# A helical minibinder against an iron-molybdenum cofactor biosynthesis domain

## The starting design

The starting design is a 94-residue minibinder that lays two helices against its target, a bacterial dinitrogenase iron-molybdenum cofactor biosynthesis domain-containing protein. All structures and binding effects described here are computed, not measured, and may be mistaken.

Target sequence: MKFAFLILGDFNEKTDRALIHGGSAQIIGVADMEEAVHVAKELCTKGIGCIELCGAFGEKGARRIIEATGNTIPIGYITHLAEQDGVYKAAFSN

Starting design: GLSSEERVAELERRLEHLKALREEVYADAEIWHERALRKIREAASARSGELTPEEAEREAEAERAEYAERQENIKRFFKEQLAQVRAQIERVRS

Co-folded model of the target and the binder:
């Protein structure tokens, strides 16, 4: 199965791409949801088996990607365990 | 559960959804293709000068080749998706 991981941030999807393990996994940085939707549609048609989304997408972003790919492939997004809420808040507040 | 008639109706709605998604994916590919070409023209413009005419033509040619490949990927993907759903309908009816 081929995986793609999308990272949302200050990126350019044309250049911020890396393949590992002979292309069975790739990481793509996207600048915003418009770019993420475009990349997700492209990946879907290239036979990707699953798209994983970084936590910045949240549930709303994940739902947008599911809609963009028509629920044709697995779409997941990163969450953290509830006991990590304080650790995450401290790390991303400073 | 669902009767055979209800299962077929659900699968037929899936076919219509896939056809609509196909149109969205083609439209997305065209929009992003035109944006990519526009960025190349702007980079080669007198105001910018980031690209020579020769560099701009090379980049435009690469983009056209990528766009052609994207269109083939879209065609192949939806042909497969529609065929899978149609095969499911046939199995339910048989």
């Amino acid at each position: 199965m081929k995986f793609a991981f999308l990272i949302l941030g200050d990126f350019n999807e044309k250049t911020d791409r890396a393949l590992i393990h002979g292309g069975s996994a790739q990481i793509i940085g996207v600048a915003d949801m418009e770019e993420a939707v475009h990349v997700a549609k492209e990946l879907c048609t290239k036979g990707i088996g699953c798209i994983e989304l970084c936590g910045a997408f949240g549930e709303k972003g994940a739902r947008r990607i599911i809609e963009a790919t028509g629920n044709t492939i697995p779409i997941g997004y990163i969450t953290h365990l509830a006991e990590q809420d304080g650790v995450y808040k401290a790390a991303f507040s400073n | 559960g669902l009767s055979s008639e209800e299962r077929v109706a659900e699968l037929e709605r899936r076919l219509e959804h896939l056809k609509a998604l196909r149109e969205e994916v083609y439209a997305d590919a065209e929009i992003w293709h035109e944006r990519a070409l526009r960025k190349i023209r702007e980079a080669a413009s007198a105001r910018s000068g980031e690209l020579t005419p020769e560099e701009a033509e090379r980049e435009a040619e690469a983009e056209r080749a990528e766009y052609a490949e994207r269109q083939e990927n879209i065609k192949r993907f939806f042909k497969e998706q529609l065929a899978q759903v149609r095969a499911q309908i046939e199995r339910v009816r048989s």

The site centres on a target helix bearing Glu34, Glu35, His38, Lys41, Glu42, Cys44 and Thr45. Helix 1 of the binder runs along it, forming salt bridges from Arg35 to target Glu34 and from Glu24 to target Lys41. Between these, binder Trp32, Asp28 and Val25 cover the stretch from target Glu34 to Lys41. Further along, binder Leu21 rests against target Thr69 and Gly70, and binder Arg14 hydrogen-bonds to the Gly70 backbone.

On helix 2, binder Glu66 pairs with target Lys14, a loop residue, and binder Arg70 lies against target Glu42. Binder Asn73, Ile74 and Phe77 gather around target Thr45, with Phe77 also reaching target Cys44 and Thr72. Each mutant below carries one edit to the binder and is compared with the working design, the best at that point.

## Helix 1 and its surroundings

With Asp28→Tyr, the binder likely ranks far below the working design. Asp28, on helix 1, hydrogen-bonds to target His38 and fits against both His38 and Lys41, whereas the mutant cannot be placed on the target with confidence. A short carboxylate suits a position between a histidine and a lysine, and tyrosine probably fails to replace it because it is uncharged and much bulkier.

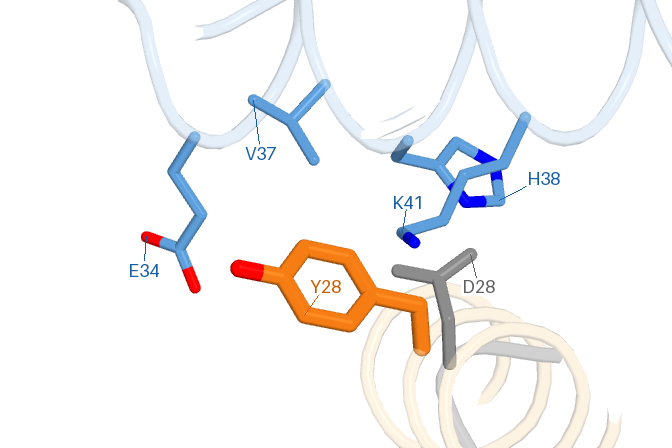
Asp28→Tyr beside target Glu34, Val37, His38 and Lys41, with the old side chain in gray, the new one in orange and target residues in blue. The close-ups each come from a single predicted structure, whose polar contacts are dashed; the text follows the consensus of the predictions, so the two can differ.

One turn earlier, Glu24→Ile is a large predicted regression from the working design. The glutamate's salt bridge with target Lys41 gives way to a glancing contact, and a new contact between binder Gln81 and target Thr72 does not make up the difference. Isoleucine has nothing to offer the lysine's charged tip, which plausibly accounts for the loss.

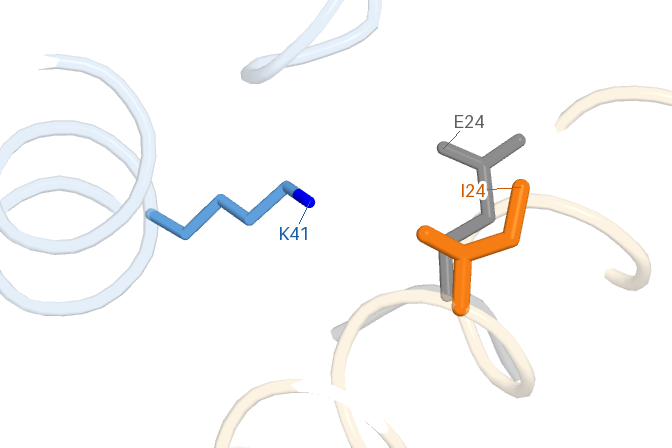
Glu24→Ile with target Lys41.

In simulations of the complex, the Trp32→Tyr mutant is predicted to bind less favorably than the working design. Tryptophan at this helix 1 position spreads across target Glu34, Glu35 and His38, while tyrosine keeps only His38. Binder Gln81 again meets target Thr72. The smaller ring appears able to preserve the histidine contact but too narrow to cover the neighbouring glutamates.

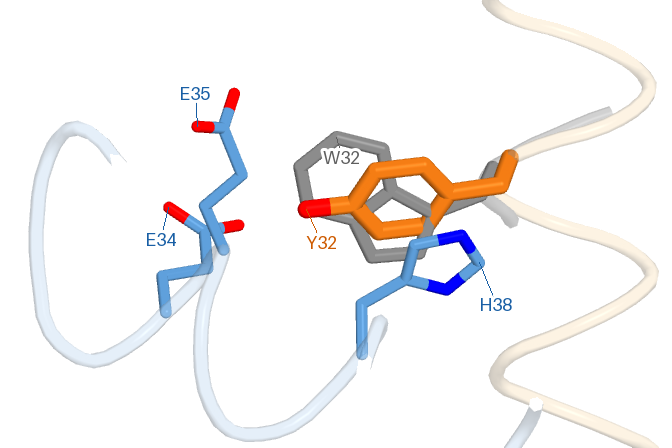
Trp32→Tyr with target Glu34, Glu35 and His38.

The Trp32→Lys mutant shows much poorer predicted binding, and no reliable arrangement of the complex emerges. A positive charge might seem a natural partner for target Glu34 and Glu35. A thin, flexible lysine cannot reproduce the flat face of an indole, however, and the result suggests that covering this surface matters more than matching its charge.

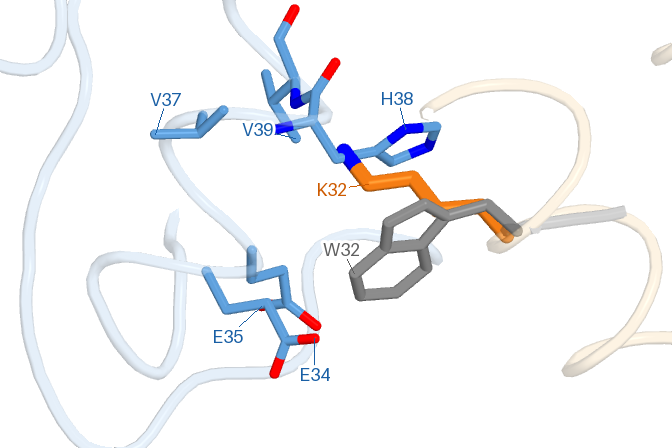
Trp32→Lys, laid onto the earlier design's pose, near target Glu34, Glu35 and His38.

With Phe78→Gln on helix 2, the binder is expected to rank below the working design. Neither side chain makes a lasting contact with the target, yet binder Arg14 loses its hydrogen bond to target Gly70, and binder Phe77 leaves target Thr72. The effect is presumably indirect: the phenylalanine may support the binder's own core and so hold its neighbours in position.

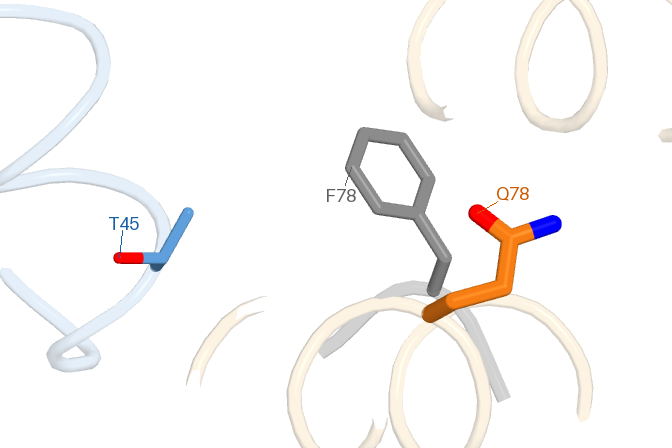
Phe78→Gln with target Thr45.

Back on helix 1, Arg35→Glu registers as a large regression in predicted binding. The arginine forms a salt bridge with target Glu34, and after the charge reversal the model finds no convincing placement for the binder. The likely reason is that an attraction has become a repulsion at the acidic end of the target helix.

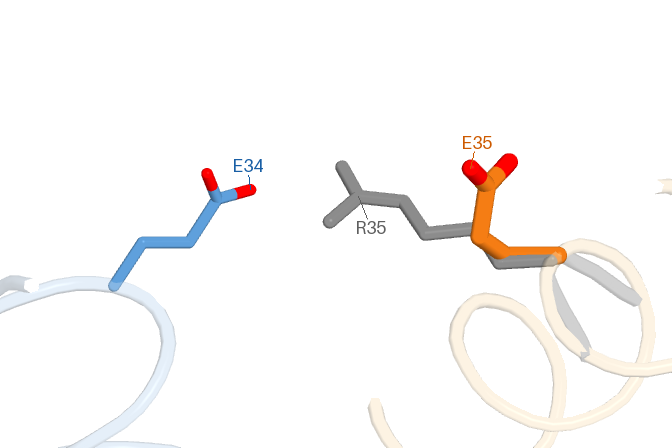
Arg35→Glu, laid onto the earlier design's pose, opposite target Glu34.

When the complex is simulated, the Trp32→Arg mutant is expected to bind far less favorably than the working design. The tryptophan's seat on target Glu34, Glu35 and His38 is given up, and the binding geometry becomes uncertain. Arginine has a flat guanidinium group that can stack on rings, but it fares no better than lysine. Together, the three substitutions point to a need for a broad aromatic side chain.

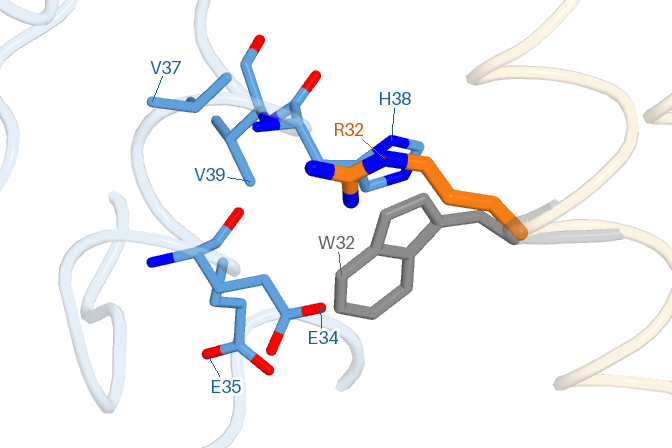
Trp32→Arg, laid onto the earlier design's pose, near target Glu34, Glu35 and His38.

The His17→Ser mutant shows essentially unchanged predicted binding, and the edit is not kept. His17, early in helix 1, only grazes target Gly70, and serine makes no persistent contact. The hydrogen bond from binder Arg14 to the Gly70 backbone also disappears. This edge of the interface therefore seems to contribute little, and loss of that bond alone is unlikely to explain the Phe78→Gln result.

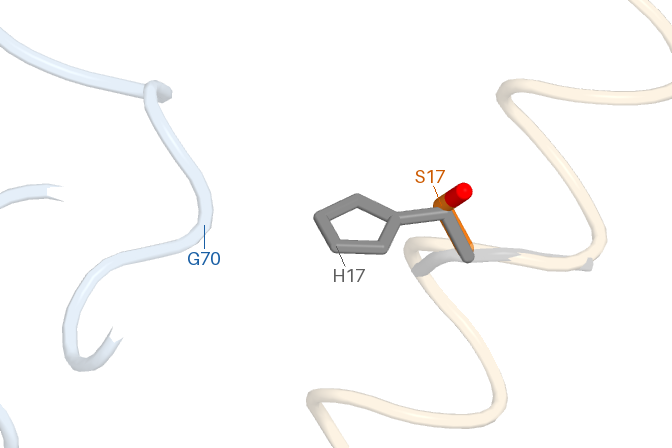
His17→Ser with target Gly70.

## The two helices around target Lys41 and Glu42

With Arg70→Tyr, the binder likely ranks above the working design, and this mutant takes its place. Arg70, on helix 2, lies against target Glu42 but also brings its positive charge close to target Lys14. Tyrosine keeps the Glu42 contact, hydrogen-bonds to that residue's backbone and extends onto target Thr45. Elsewhere, binder Gln81 settles against target Thr72, while binder Ile74 eases away from Thr45. The gain may come both from relieving a repulsion and from the fit of a ring with a polar tip.

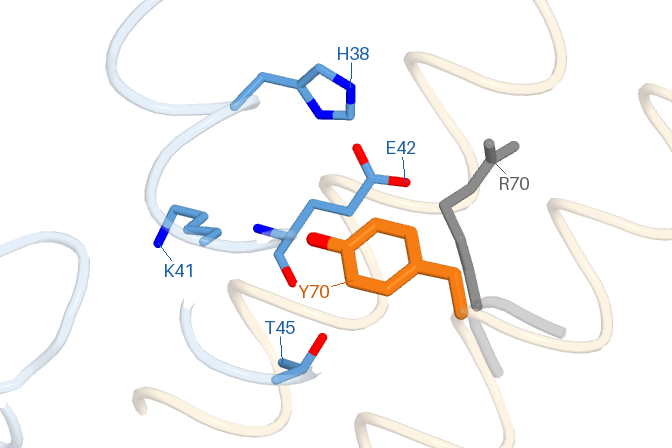
Arg70→Tyr among target His38, Lys41, Glu42 and Thr45.

Against this new working design, Glu24→Phe is predicted to be a large step backward. The salt bridge from helix 1 to target Lys41 is no longer possible, and the complex has no well-defined pose. An aromatic ring can in principle lie against a lysine, but phenylalanine fares as badly as isoleucine did. Both results suggest a preference for an acidic residue over a hydrophobic one.

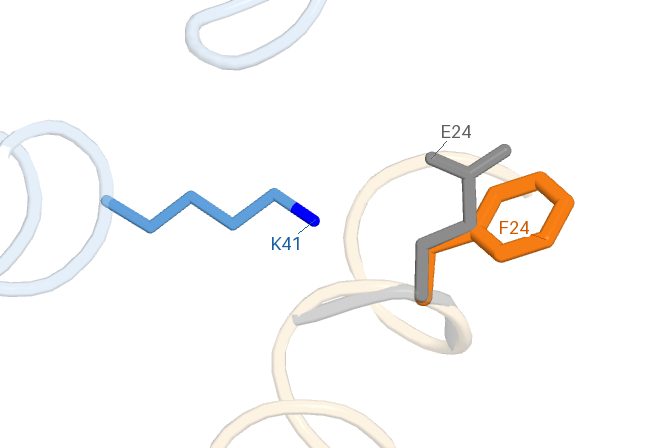
Glu24→Phe with target Lys41.

In simulations, the Asp28→Ser mutant is predicted to bind less favorably than the working design. Serine still touches target Lys41 but loses both the hydrogen bond and the close fit that aspartate has with target His38. A small polar group thus appears to preserve part of the arrangement, while lacking the reach and charge of the carboxylate.

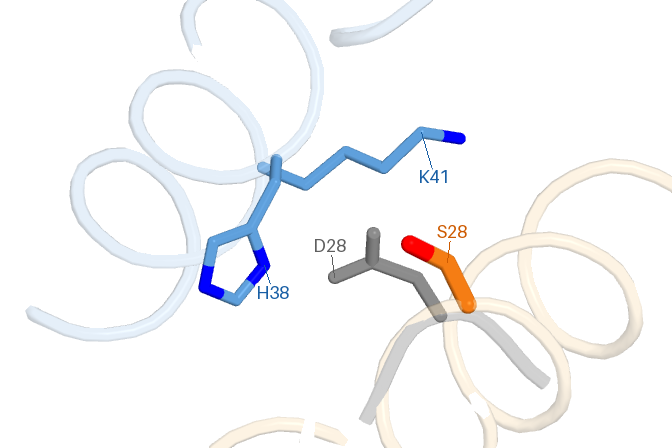
Asp28→Ser with target His38 and Lys41.

## The surface from target His38 to the Thr72 loop

The Gln81→Lys mutant shows far weaker modelled binding. Gln81, on helix 2, rests against target Thr72, whereas lysine finds no stable partner, and binder Phe77 loses its own contact with Thr72. A longer, charged side chain may sit poorly beside this loop and disturb the adjacent phenylalanine.

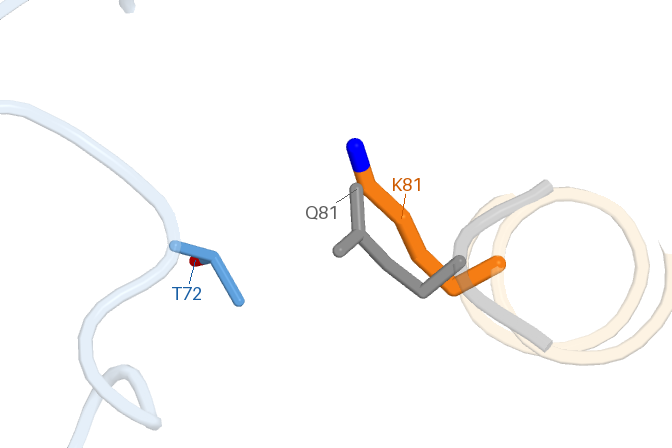
Gln81→Lys with target Thr72.

With Ile74→Ala, the binder likely ranks alongside the working design, which is retained. Since the introduction of Tyr70, this helix 2 isoleucine has only brushed target Thr45, and alanine does the same. Binder Leu21 gains a contact with target Thr69 as binder Gln81 loses its contact with target Thr72. The bulk of the isoleucine appears to be dispensable here.

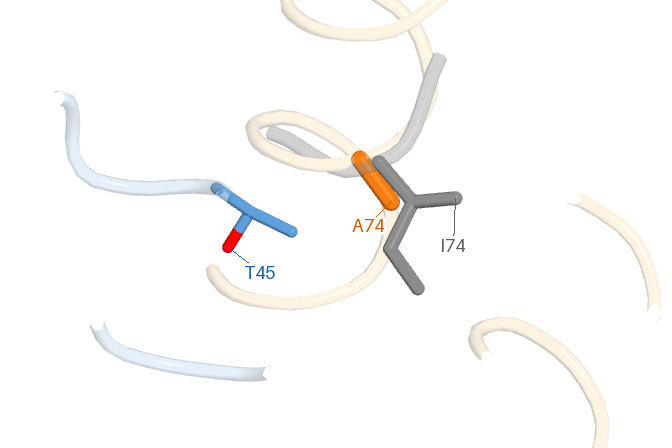
Ile74→Ala with target Thr45.

Val25→Glu, on helix 1, amounts to a large predicted regression. Like valine, the glutamate lies against target Lys41, and it adds a hydrogen bond to target Thr45. Its neighbours rearrange, however: binder Glu24 loses its salt bridge to Lys41, and binder Asp28 pairs with that lysine while abandoning target His38. Another acid probably overcrowds the area with negative charge and may be costly to shield from water. A new hydrogen bond need not repay the interactions it displaces.

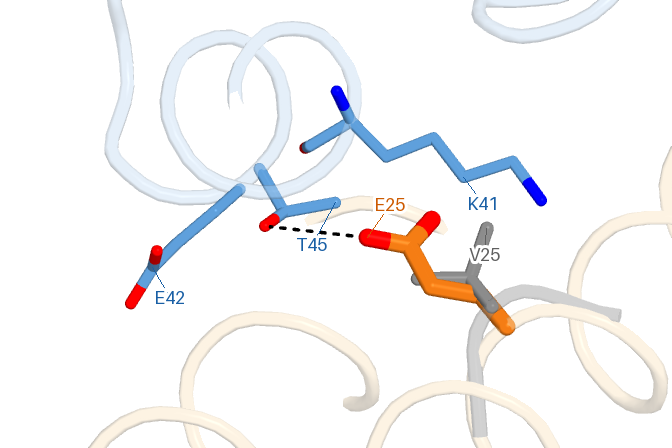
Val25→Glu with target Lys41, Glu42 and Thr45.

In the simulated complex, the Gln81→Asn mutant is expected to bind about as favorably as the working design and is not carried forward. The shorter amide makes only slight contact with target Thr72, and binder Leu21 gains a contact with target Gly70. Set beside the lysine result, this suggests that a neutral side chain of modest size matters more than a close fit from position 81 itself.

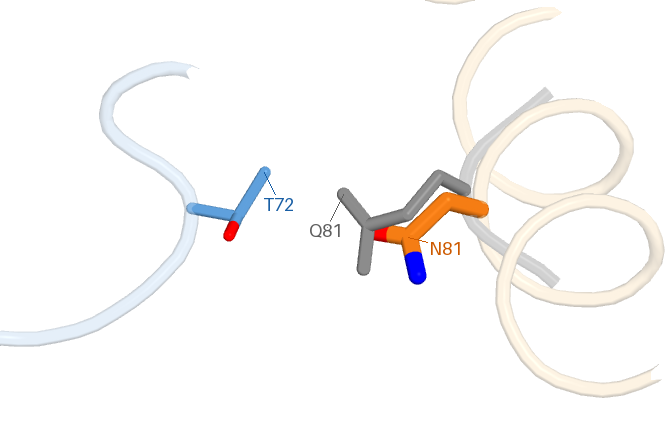
Gln81→Asn with target Thr72.

The Tyr70→Leu mutant shows much poorer predicted binding. Leucine stays against target Glu42 but loses the backbone hydrogen bond and the reach to target Thr45, and the return of binder Ile74 to Thr45 does not compensate. Leucine lacks the original arginine's charge just as tyrosine does, so relief of repulsion seems insufficient to explain the earlier gain. The ring, its hydroxyl or both probably contribute.

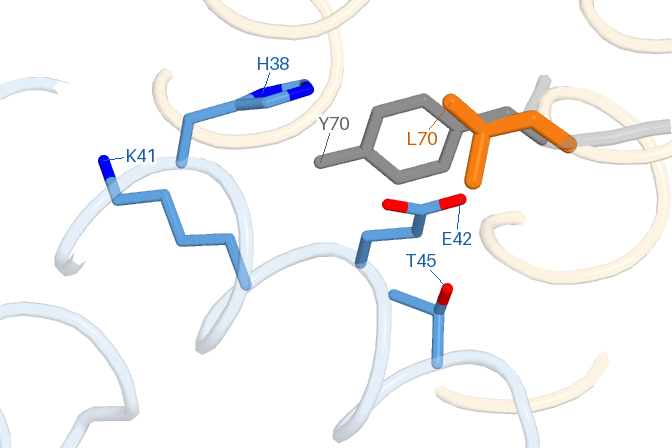
Tyr70→Leu among target His38, Lys41, Glu42 and Thr45.

With Asp28→Gly, the binder is expected to fall far below the working design. The contacts with target His38 and Lys41 vanish along with the side chain, and glycine may also loosen helix 1. Since tyrosine, serine and glycine all fall short, the position appears to depend on the particular size and charge of aspartate.

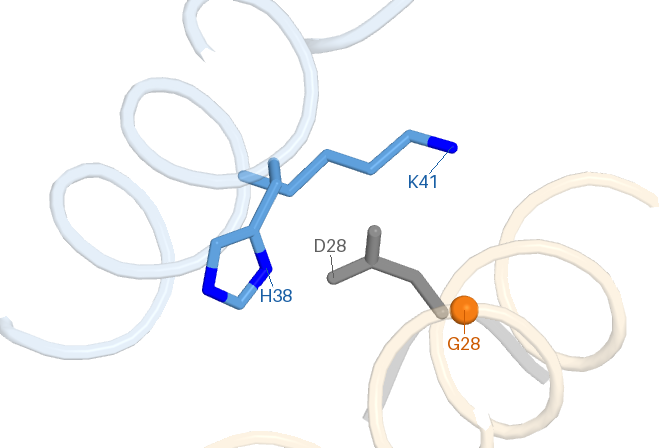
Asp28→Gly with target His38 and Lys41.

Val25→Phe is a predicted improvement and becomes the working design. Valine touches only target Lys41, whereas phenylalanine extends across Lys41, Cys44 and Thr45, and binder Leu21 gains a contact with target Gly70. The ring likely fills space over a partly nonpolar surface formed by the lysine's carbon chain, the cysteine and the threonine methyl group. Unlike glutamate at this position, it adds contact without adding charge.

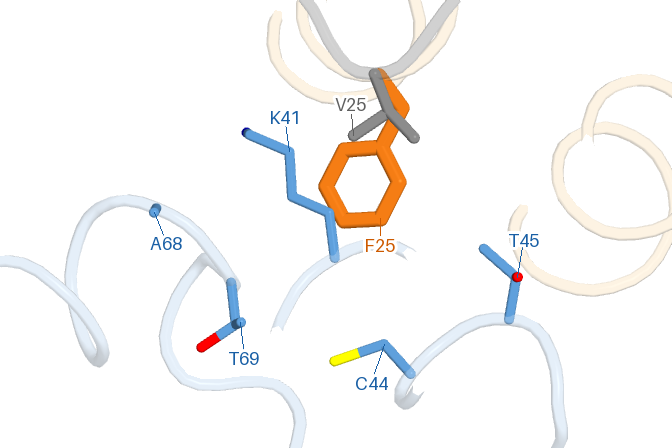
Val25→Phe with target Lys41, Cys44, Thr45, Ala68 and Thr69.

In simulations of the complex, the Ile74→Leu mutant is predicted to bind far less favorably than the working design, and the edit is discarded. Leucine presses more fully against target Thr45 than isoleucine does, and binder Leu21 and Phe25 both gain contact with target Thr69. These contacts do not explain the loss. Given that alanine was tolerated before Phe25 was introduced, one possibility is that leucine's different branching crowds the residues already surrounding Thr45.

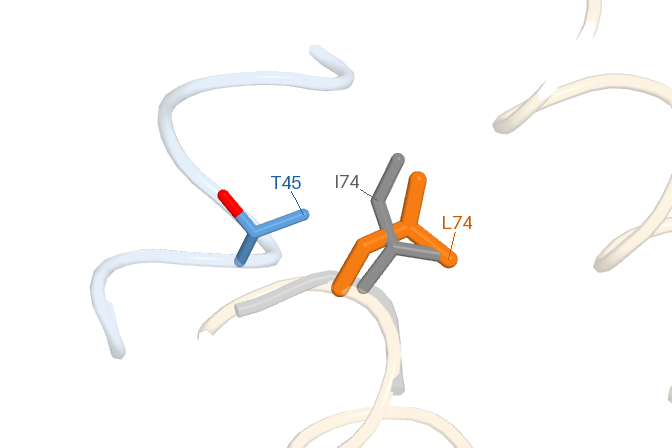
Ile74→Leu with target Thr45.

## What the target wants from a binder

The best design overall carries Arg70→Tyr and Val25→Phe. It ranks far above the starting design in predicted binding, and its interface is modelled with confidence.

Final design: GLSSEERVAELERRLEHLKALREEFYADAEIWHERALRKIREAASARSGELTPEEAEREAEAERAEYAEYQENIKRFFKEQLAQVRAQIERVRS

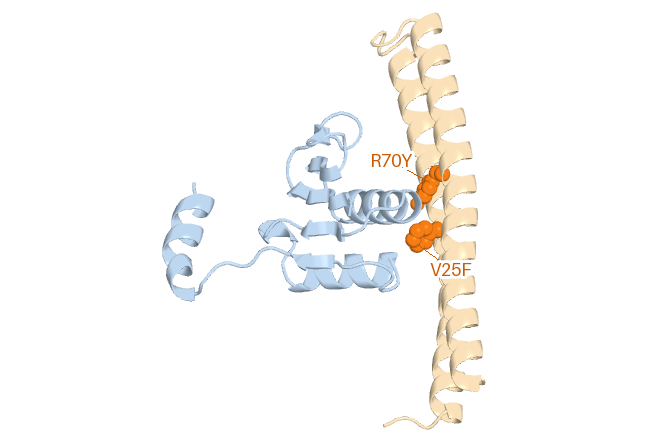
The whole final complex, with the target in pale blue, the binder in pale orange and the side chains that differ from the start as orange spheres.

The predictions favor aromatic coverage of the target helix. Binder Phe25, Tyr70 and Phe77 converge on target Thr45, alongside binder Asn73. Both phenylalanines also reach target Cys44, and Tyr70 lies across target Lys41 and Glu42, although its backbone hydrogen bond is not evident in the final model. Binder Trp32 covers target Glu35 and His38, where a smaller ring is less favorable and a basic side chain much less so.

Among the polar positions, the predictions favor aspartate at binder position 28, hydrogen-bonded to target His38 and resting against Lys41. They also support keeping binder Glu24 and Arg35, with the caveat that these were tested in earlier designs and their salt bridges do not appear in the final model. At the margin, binder Glu63 and Glu66 both pair with target Lys14, though neither was varied.

There seems to be some freedom at binder position 17, which tolerates serine, at 74, which tolerates alanine, and at 81, which takes either amide. The computed results argue against hydrophobic residues at 24, acids at 25 or 35, leucine at 70 or 74, and lysine at 81. They also favor retaining Phe78, which appears to matter despite making no lasting contact with the target.